A binder for this site must fit a largely helical surface where oily side chains lie among charged and polar ones. Burying the oily groups is favorable, but a polar group stripped of water needs a new partner. The target is a DNA-binding transcriptional regulator of the MarR family, from Bacillota, and the binder is a nanobody. All structures and binding outcomes here are computed, and none has been checked by experiment.

Target sequence (possibly one domain of the protein): MNSSQAILLSHIYQSIEEHIEINRKYLEKTMALSGPSVTNLLNGLEKSGFITRSSNPDDGRNLRIDLTAKAKQFLSERSDAFSKSEELITQGMSDAEKAMFASLLTRAFENVEKQPPK

Starting nanobody: QVQLQESGGGLVQPGGSLRLSCSASGSVFSIYTYGWYRQALGKQRELVANIYPNGVTRYIDSVKGRFTISRDNAKNMVYLQMNSLKPEDTAVYFCNAALFFGGRPLEKYRYWGQGTQVTVSS

In silico complex, binder last:
């Protein structure tokens, strides 16, 4: 599981939790990835047993994706580890400082994810 | 801490329009994802729309084409334009701010307004 796959899986999870259909153009824009790159990540997630897919005969632009138990466990463990690390790193920061730190970390990860593969 | 205050709710006939406003203060406006949620009587709160810092919007299916979420970073305002209102849109509407990381909201950086009532009735 690479970082781009984990981020894509998190987007899938959040879309399911919010009852929003997963739209391919949304994933391309929010992750700054090409359509083929999104397809490759989805294929990898399915092959590794994190998702299952089915066709959407009514709208080919929306994806019918389900999370497996393996995916739900992975996301739970990742969330717990992130929360604990953030608490330790941000001790003594105000609420405003913690929010800015989290925002800057998001930007840093996005800059790394925009690098060409390999 | 983000403080959110909604306004613009009211009573409207089916087919009518309303514009909800949300004023945000207390932190850097531009880093948050803003959203509107609604809660009908006896139901769970549900997402209506989100607008992310990069300008991307998402809507639940039942409001697509009728509702438009927007943000004005210069005025620290979030809006929900609601057109073609239906009785099933009747609910308390809540403004929400959340910091997203890795595609998921960080719940400790999620904030809610007190809500504004929208009633669609003839």
């Amino acid at each position: 599981m690479n970082s781009s796959q984990a981020i894509l899986l998190s987007h899938i999870y959040q879309s399911i939790e919010e009852h929003i259909e997963i739209n391919r153009k949304y994933l391309e824009k929010t992750m700054a990835l090409s359509g083929p790159s999104v397809t490759n990540l989805l294929n990898g997630l399915e092959k590794s047993g994190f998702i299952t897919r089915s066709s959407n005969p009514d709208d080919g632009r929306n994806l019918r994706i389900d999370l497996t138990a393996k995916a739900k466990q992975f996301l739970s463990e990742r969330s717990d580890a992130f929360s604990k690390s953030e608490e330790l790193i941000t001790q003594g920061m105000s609420d405003a400082e913690k929010a800015m730190f989290a925002s800057l970390l998001t930007r840093a990860f996005e800059n790394v994810e925009k690098q060409p593969p390999k | 801490q983000v403080q959110l205050q909604e306004s613009g709710g009211g009573l409207v006939q089916p087919g009518g329009s309303l514009r909800l406003s949300c004023s945000a203060s207390g932190s850097v406006f531009s880093i948050y994802t803003y959203g509107w949620y609604r809660q009908a009587l006896g139901k769970q709160r549900e997402l209506v729309a989100n607008i992310y810092p990069n300008g991307v919007t998402r809507y639940i299916d039942s409001v697509k084409g009728r509702f438009t979420i927007s943000r004005d970073n210069a005025k620290n305002m979030v809006y929900l334009q609601m057109n073609s209102l239906k009785p099933e849109d009747t609910a308390v509407y809540f403004c929400n701010a959340a910091l997203f990381f890795g595609g998921r909201p960080l719940e400790k950086y999620r904030y809610w307004g007190q809500g504004t009532q929208v009633t669609v009735s003839s």

Residues are numbered sequentially along each chain, not by an antibody scheme. At the start, the binder's CDR1 lies against target Ala99, Met100 and Ser103, and its CDR2 against target Ile20, Tyr26 and Lys29. CDR3 reaches from target Gln14 to Phe82, Glu86 and Phe109. Each mutant is built on the current lead, initially this starting design, and compared with it.

## Mutant 1: P105I

For P105I, the computed result is tighter binding. Pro105, in CDR3, rests against target Gln14. Isoleucine keeps that contact and adds a backbone hydrogen bond to Gln14, plausibly because it has the amide NH that proline lacks. Elsewhere, binder Arg110 gains a salt bridge to target Glu18, and binder Tyr52 meets target Tyr26. This mutant becomes the current lead.

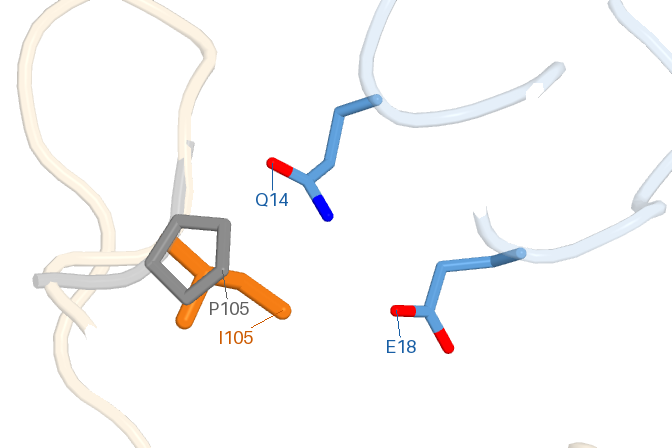
P105I with target Gln14 and Glu18, showing the old side chain in gray, the new one in orange and target residues in blue. In every panel, a dashed line is a polar contact in that particular model; the text counts only contacts that most of the models share.

## Mutant 2: F101Y+R104I

Predicted binding under F101Y+R104I is severely impaired. In CDR3, Phe101 nestles among target Phe82, Leu105, Thr106 and Phe109, whereas tyrosine retains only Thr106. Arg104 merely grazes the target, and its replacement contacts target Arg78. Binder Ile105 also loses its backbone hydrogen bond. The lost nonpolar contacts are a plausible cause, but this pair cannot separate the two mutations.

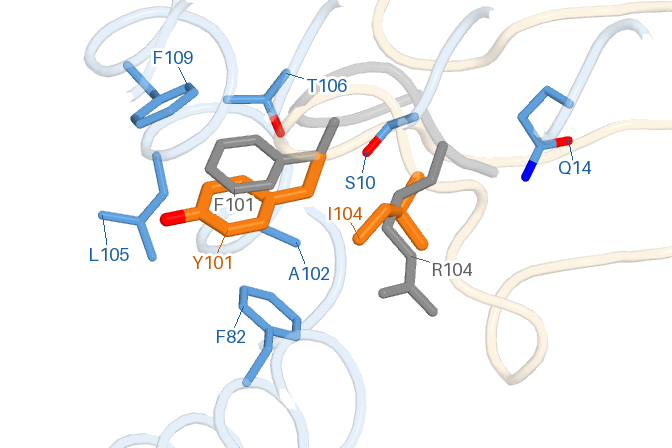
F101Y+R104I with target Gln14, Phe82, Leu105, Thr106 and Phe109.

## Mutant 3: G103T

The binder bearing G103T is expected to stick far less well than the current lead. Gly103, in CDR3, skims target Ile7, Ser10, His11 and Gln14. With threonine there, no reliable bound arrangement emerges. The site may lack room for a side chain, or the loop may need a backbone conformation that favors glycine.

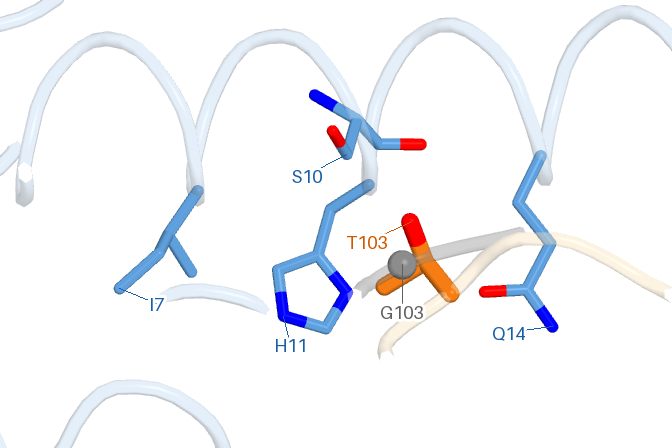
G103T with target Ile7, Ser10, His11 and Gln14.

## Mutant 4: F101D+Y109V

Introduced into CDR3, F101D+Y109V greatly lowers the modelled affinity. In the lead, Phe101 occupies its nonpolar patch, while Tyr109 hydrogen-bonds to target Glu86 and lies against target Lys98, Ala99 and Ala102. The mutant cannot be placed on the target with confidence. Aspartate would bring charge into oily surroundings, and valine lacks tyrosine's reach and hydroxyl, so either could be responsible.

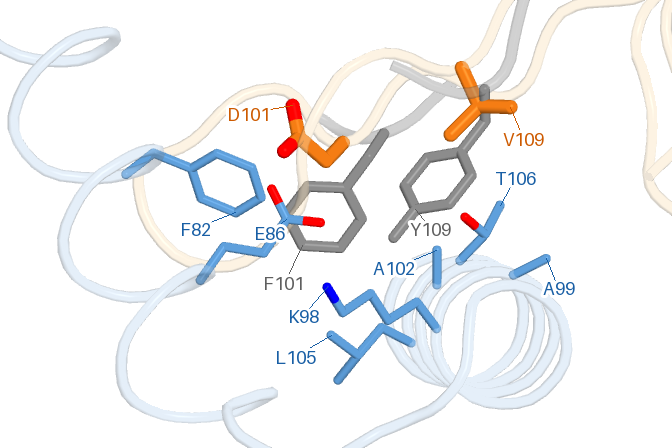
F101D+Y109V laid onto the earlier design's pose, with target Phe82, Glu86, Lys98, Ala99, Ala102, Leu105 and Thr106.

## Mutant 5: G103S

Per the model, binding after G103S moves sharply downward. Glycine's light contact with the target helix around Ser10 and His11 again gives way to an uncertain placement of the binder. Serine is small and unbranched, so threonine's branching is unlikely to be the whole problem. Even a minimal side chain seems to disturb this part of CDR3.

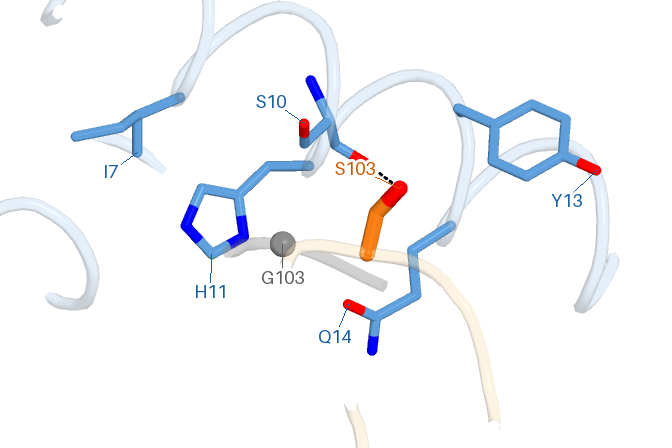
G103S with target Ile7, Ser10, His11, Tyr13 and Gln14.

## Mutant 6: F100L+G102Q

The F100L+G102Q variant is predicted to bind better. Within CDR3, Phe100 makes a backbone hydrogen bond to target Thr106, while leucine only brushes the surface. Gly102 hardly reaches the target, but glutamine lies against target Ile7 and hydrogen-bonds to target Arg78. Its methylenes and terminal amide suit such a mixed neighborhood, although neither mutation is tested alone. Both enter the current lead.

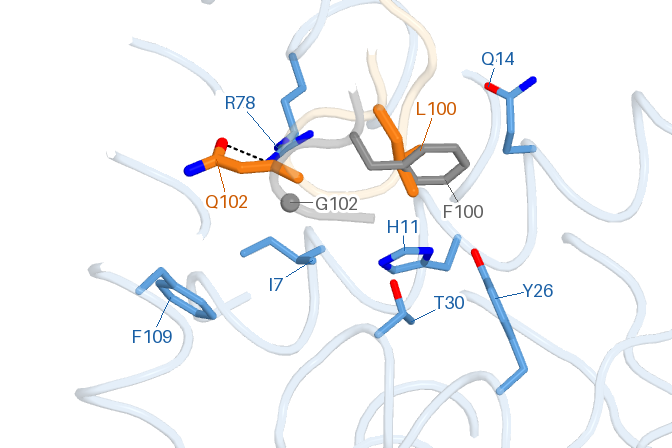
F100L+G102Q with target Ile7, His11, Tyr26, Thr30 and Arg78.

## Mutant 7: V28L

For V28L, computed binding is essentially unaltered. Val28, in CDR1, touches target Met100, and the longer leucine also reaches target Ala96. Either aliphatic side chain seems adequate here, and the extra contact brings no clear benefit. Valine stays.

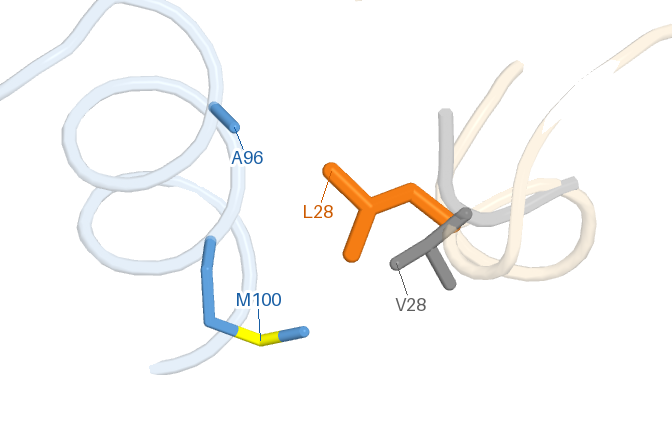
V28L with target Ala96 and Met100.

## Mutant 8: Y59F

Predicted binding under Y59F is preserved. At this CDR2 position, tyrosine and phenylalanine both make only glancing contact with target Ile20. The hydroxyl apparently contributes little to the interface, and the lead keeps tyrosine.

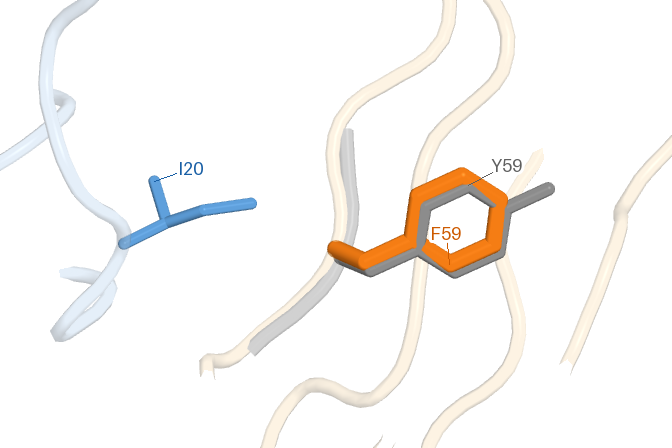
Y59F with target Ile20.

## Mutant 9: R58I+Y59F

The binder bearing R58I+Y59F is expected to stick less well than the current lead. Arg58, in CDR2, lies against target Ile20 and Tyr26 and hydrogen-bonds to target Ser15 and the backbone of Glu21. Isoleucine keeps the nonpolar contacts and adds target Thr30, but cannot form those bonds. Phe59 drifts off the target, and binder Lys64 loses its salt bridge to target Glu21. Since Y59F alone is neutral, removing arginine is the likelier cause.

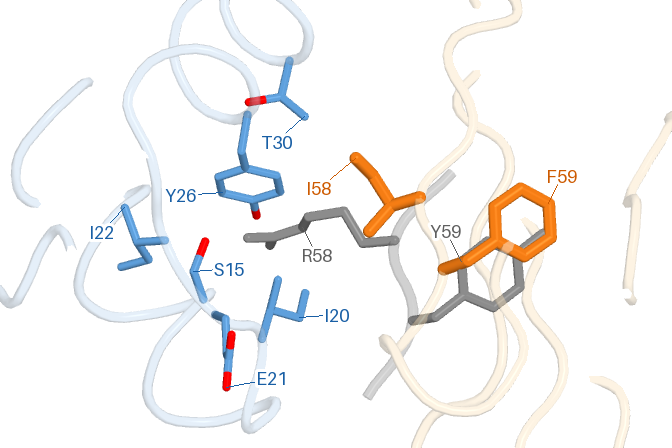
R58I+Y59F with target Ser15, Ile20, Glu21, Tyr26 and Thr30.

## Mutant 10: F101R

Introducing F101R greatly compromises the modelled affinity. The lead's phenyl ring contacts target Phe82, Ala102 and Leu105. Arginine keeps Phe82, loses Leu105 and reaches Thr106 and Phe109. It also forms a salt bridge with target Glu86 and hydrogen bonds to Thr106 and the Ala102 backbone.

These additions may not repay the cost of drawing a charge out of water into an oily patch. The binder also loses CDR2 interactions, including the bond from Arg58 to target Ser15.

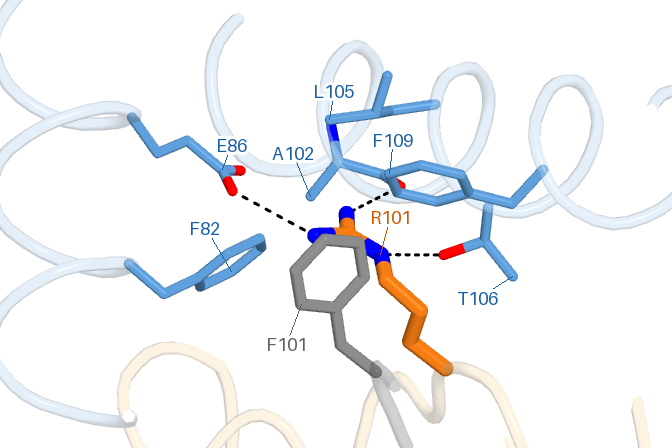
F101R with target Phe82, Glu86, Ala102, Leu105, Thr106 and Phe109.

## Mutant 11: I31Y+R58N

Per the model, binding after I31Y+R58N falls steeply. In CDR1, Ile31 contacts target Ala99, Met100 and Ser103. Tyrosine gives up Ala99, and nearby binder Val28 loses target Met100. Asn58 still touches target Ile20 and Tyr26 but appears too short to reproduce arginine's hydrogen bonds. Added bulk in CDR1 and lost reach in CDR2 could both contribute.

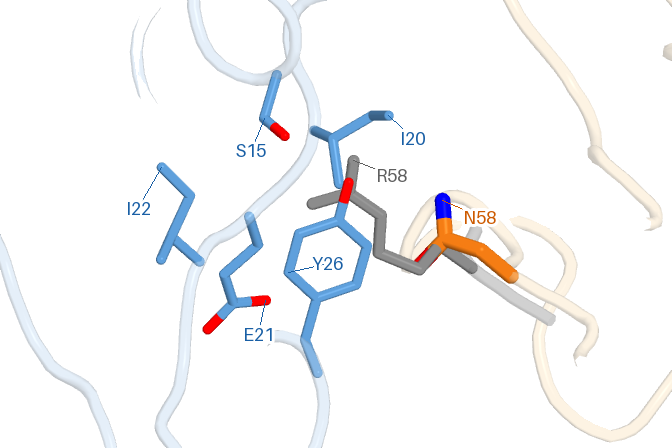
The R58N mutation with target Ser15, Ile20, Glu21 and Tyr26.

## Mutant 12: L106V

The L106V variant is predicted to bind about equally well. Leu106, in CDR3, touches target Phe82, while the shorter valine has no consistent partner. Binder Arg104 meanwhile settles against target Ser10 and Tyr13. The leucine contact may be minor, or these gains may offset its loss. Leucine stays.

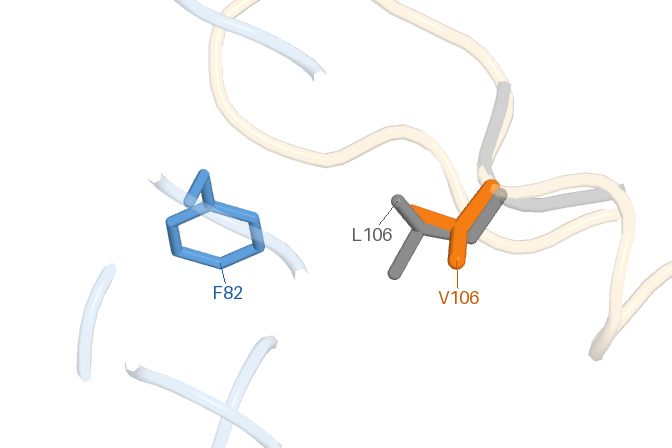
L106V with target Phe82.

## Mutant 13: I31A

For I31A, the computed result is stronger binding. Alanine gives up isoleucine's contacts with target Ala99 and Met100, keeping Ser103. Around it, binder Ser30 gains a hydrogen bond to target Arg107, binder Tyr32 meets target Ser103, and binder Pro53 meets target Glu110. Some CDR3 contacts are lost, including that of Leu99 with target Ala99. A smaller side chain may let CDR1 sit more comfortably against the helix. I31A joins the current lead.

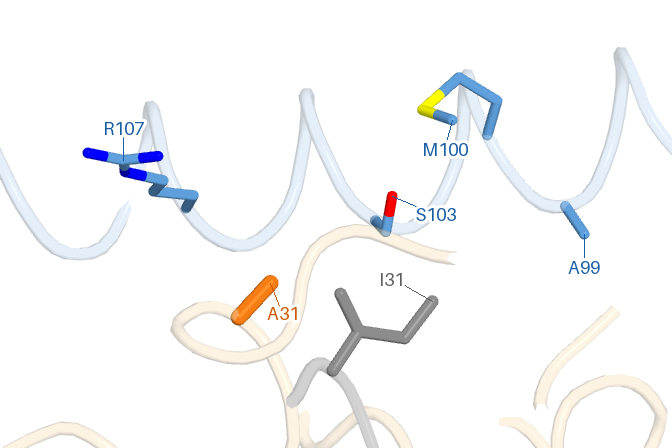
I31A with target Ala99, Met100, Ser103 and Arg107.

## Mutant 14: R58N+I105T

Predicted binding under R58N+I105T is badly impaired. Thr105 preserves isoleucine's contact and backbone bond with target Gln14, and adds a further hydrogen bond. Asn58 retains only target Tyr26, losing Ser15, Ile20 and Glu21, while binder Asn50 loses its bond to target Glu18. This resembles the earlier losses at position 58, though a cost from threonine cannot be excluded.

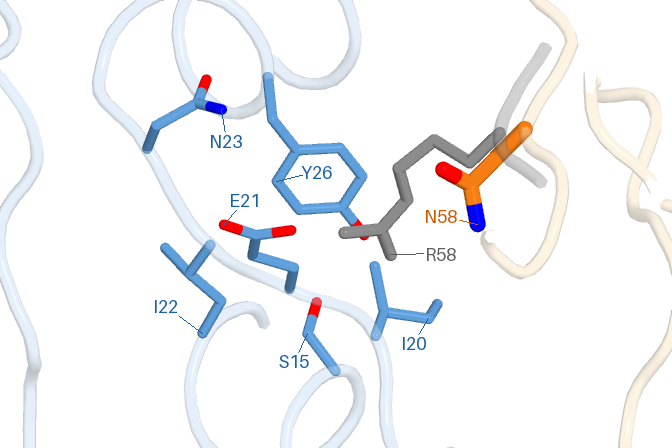
The R58N mutation with target Ser15, Ile20, Glu21 and Tyr26.

## Mutant 15: F101Y

The binder bearing F101Y alone is expected to stick less well than the current lead. Tyrosine keeps phenylalanine's contacts with target Phe82 and Phe109 but loses Leu105 and Thr106. Binder Ser30 and Asn50 also lose their hydrogen bonds to the target. One added hydroxyl seems enough to unsettle the ring, which fits a preference for a wholly nonpolar side chain across all the substitutions at this position.

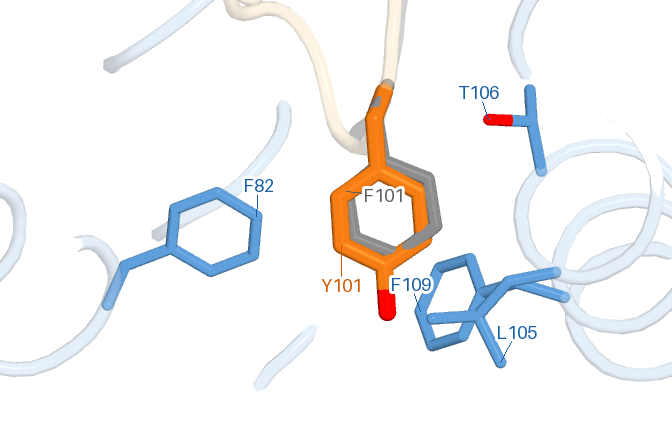
F101Y with target Phe82, Leu105, Thr106 and Phe109.

## Mutant 16: G103Y

Introduced into the binder, G103Y sharply reduces the modelled affinity. Glycine sits lightly against target Ile7, Ser10, His11 and Gln14, whereas the tyrosine mutant yields no trustworthy complex. Small, branched and aromatic replacements thus fare alike, suggesting a need for glycine's compactness or backbone freedom.

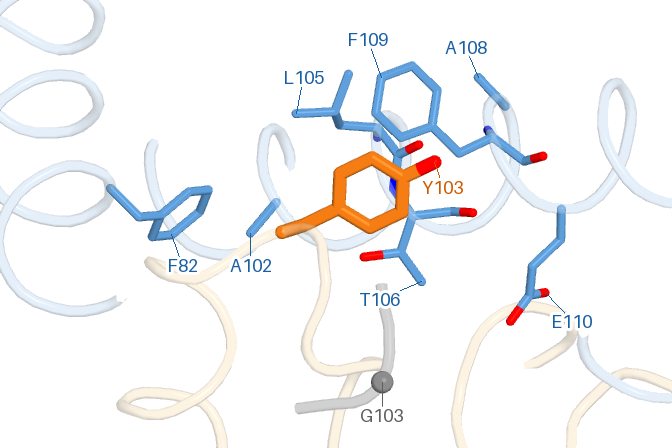
G103Y laid onto the earlier design's pose, with target Phe82, Ala102, Leu105, Thr106, Phe109 and Glu110.

## Mutant 17: Y32L

Per the model, binding after Y32L moves downward. Tyr32, in CDR1, rests against target Ser103, but leucine finds no lasting contact. Binder Ala31 also loses Ser103, and the hydrogen bonds from binder Ser30 and Asn50 to the target disappear. The aromatic side chain may help hold CDR1 in position.

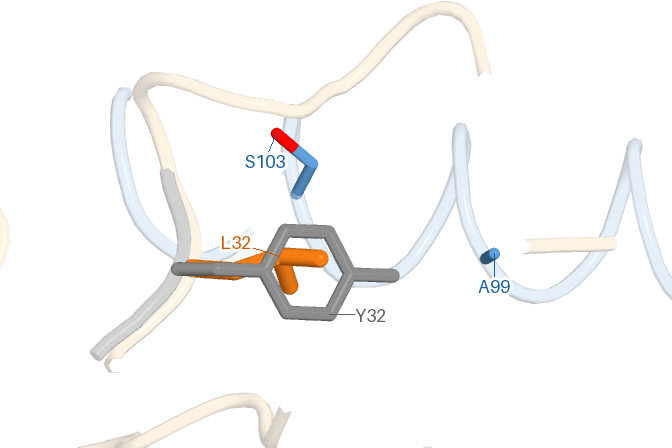
Y32L with target Ala99 and Ser103.

## What the predictions favor

The best design overall is mutant 13, carrying I31A+F100L+G102Q+P105I. It is predicted to bind far better than the starting nanobody, with a confidently modelled interface.

Final sequence: QVQLQESGGGLVQPGGSLRLSCSASGSVFSAYTYGWYRQALGKQRELVANIYPNGVTRYIDSVKGRFTISRDNAKNMVYLQMNSLKPEDTAVYFCNAALLFQGRILEKYRYWGQGTQVTVSS

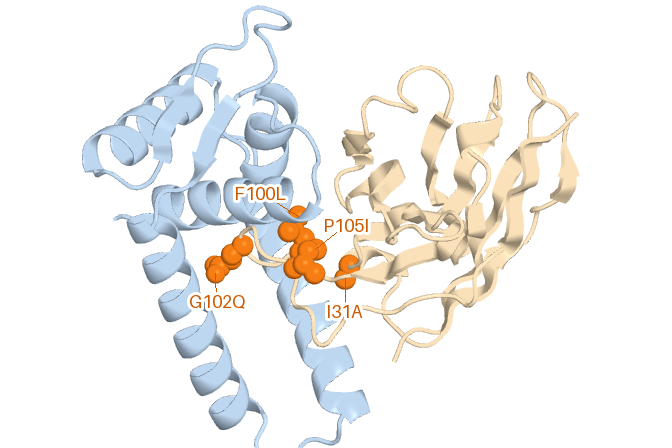
The final complex, with the target in pale blue, the binder in pale orange and the side chains that differ from the start as orange spheres.

In CDR3, the predictions favor phenylalanine at 101, against target Phe82, Leu105, Thr106 and Phe109, and glycine at 103. They favor isoleucine over proline at 105, where the backbone can bond to target Gln14. Gln102, reaching target Ile7 and Arg78, is favored in combination with Leu100. Binder Lys108 and Tyr109 pair with target Glu86, though their individual worth is untested.

In CDR2, the evidence points to arginine at 58, long enough to lie along target Ile20 and Tyr26 while bonding to Ser15 and the Glu21 backbone. In CDR1, it favors a small residue at 31 and tyrosine at 32, both facing target Ser103. Binder positions 28, 59 and 106 tolerate the conservative changes tried.

The changes to avoid, by these predictions, are a hydroxyl or charge at binder position 101, a side chain at 103, and a shorter residue at 58. Added contacts alone are a poor guide, since they can accompany weaker predicted binding when the surrounding interface gives way.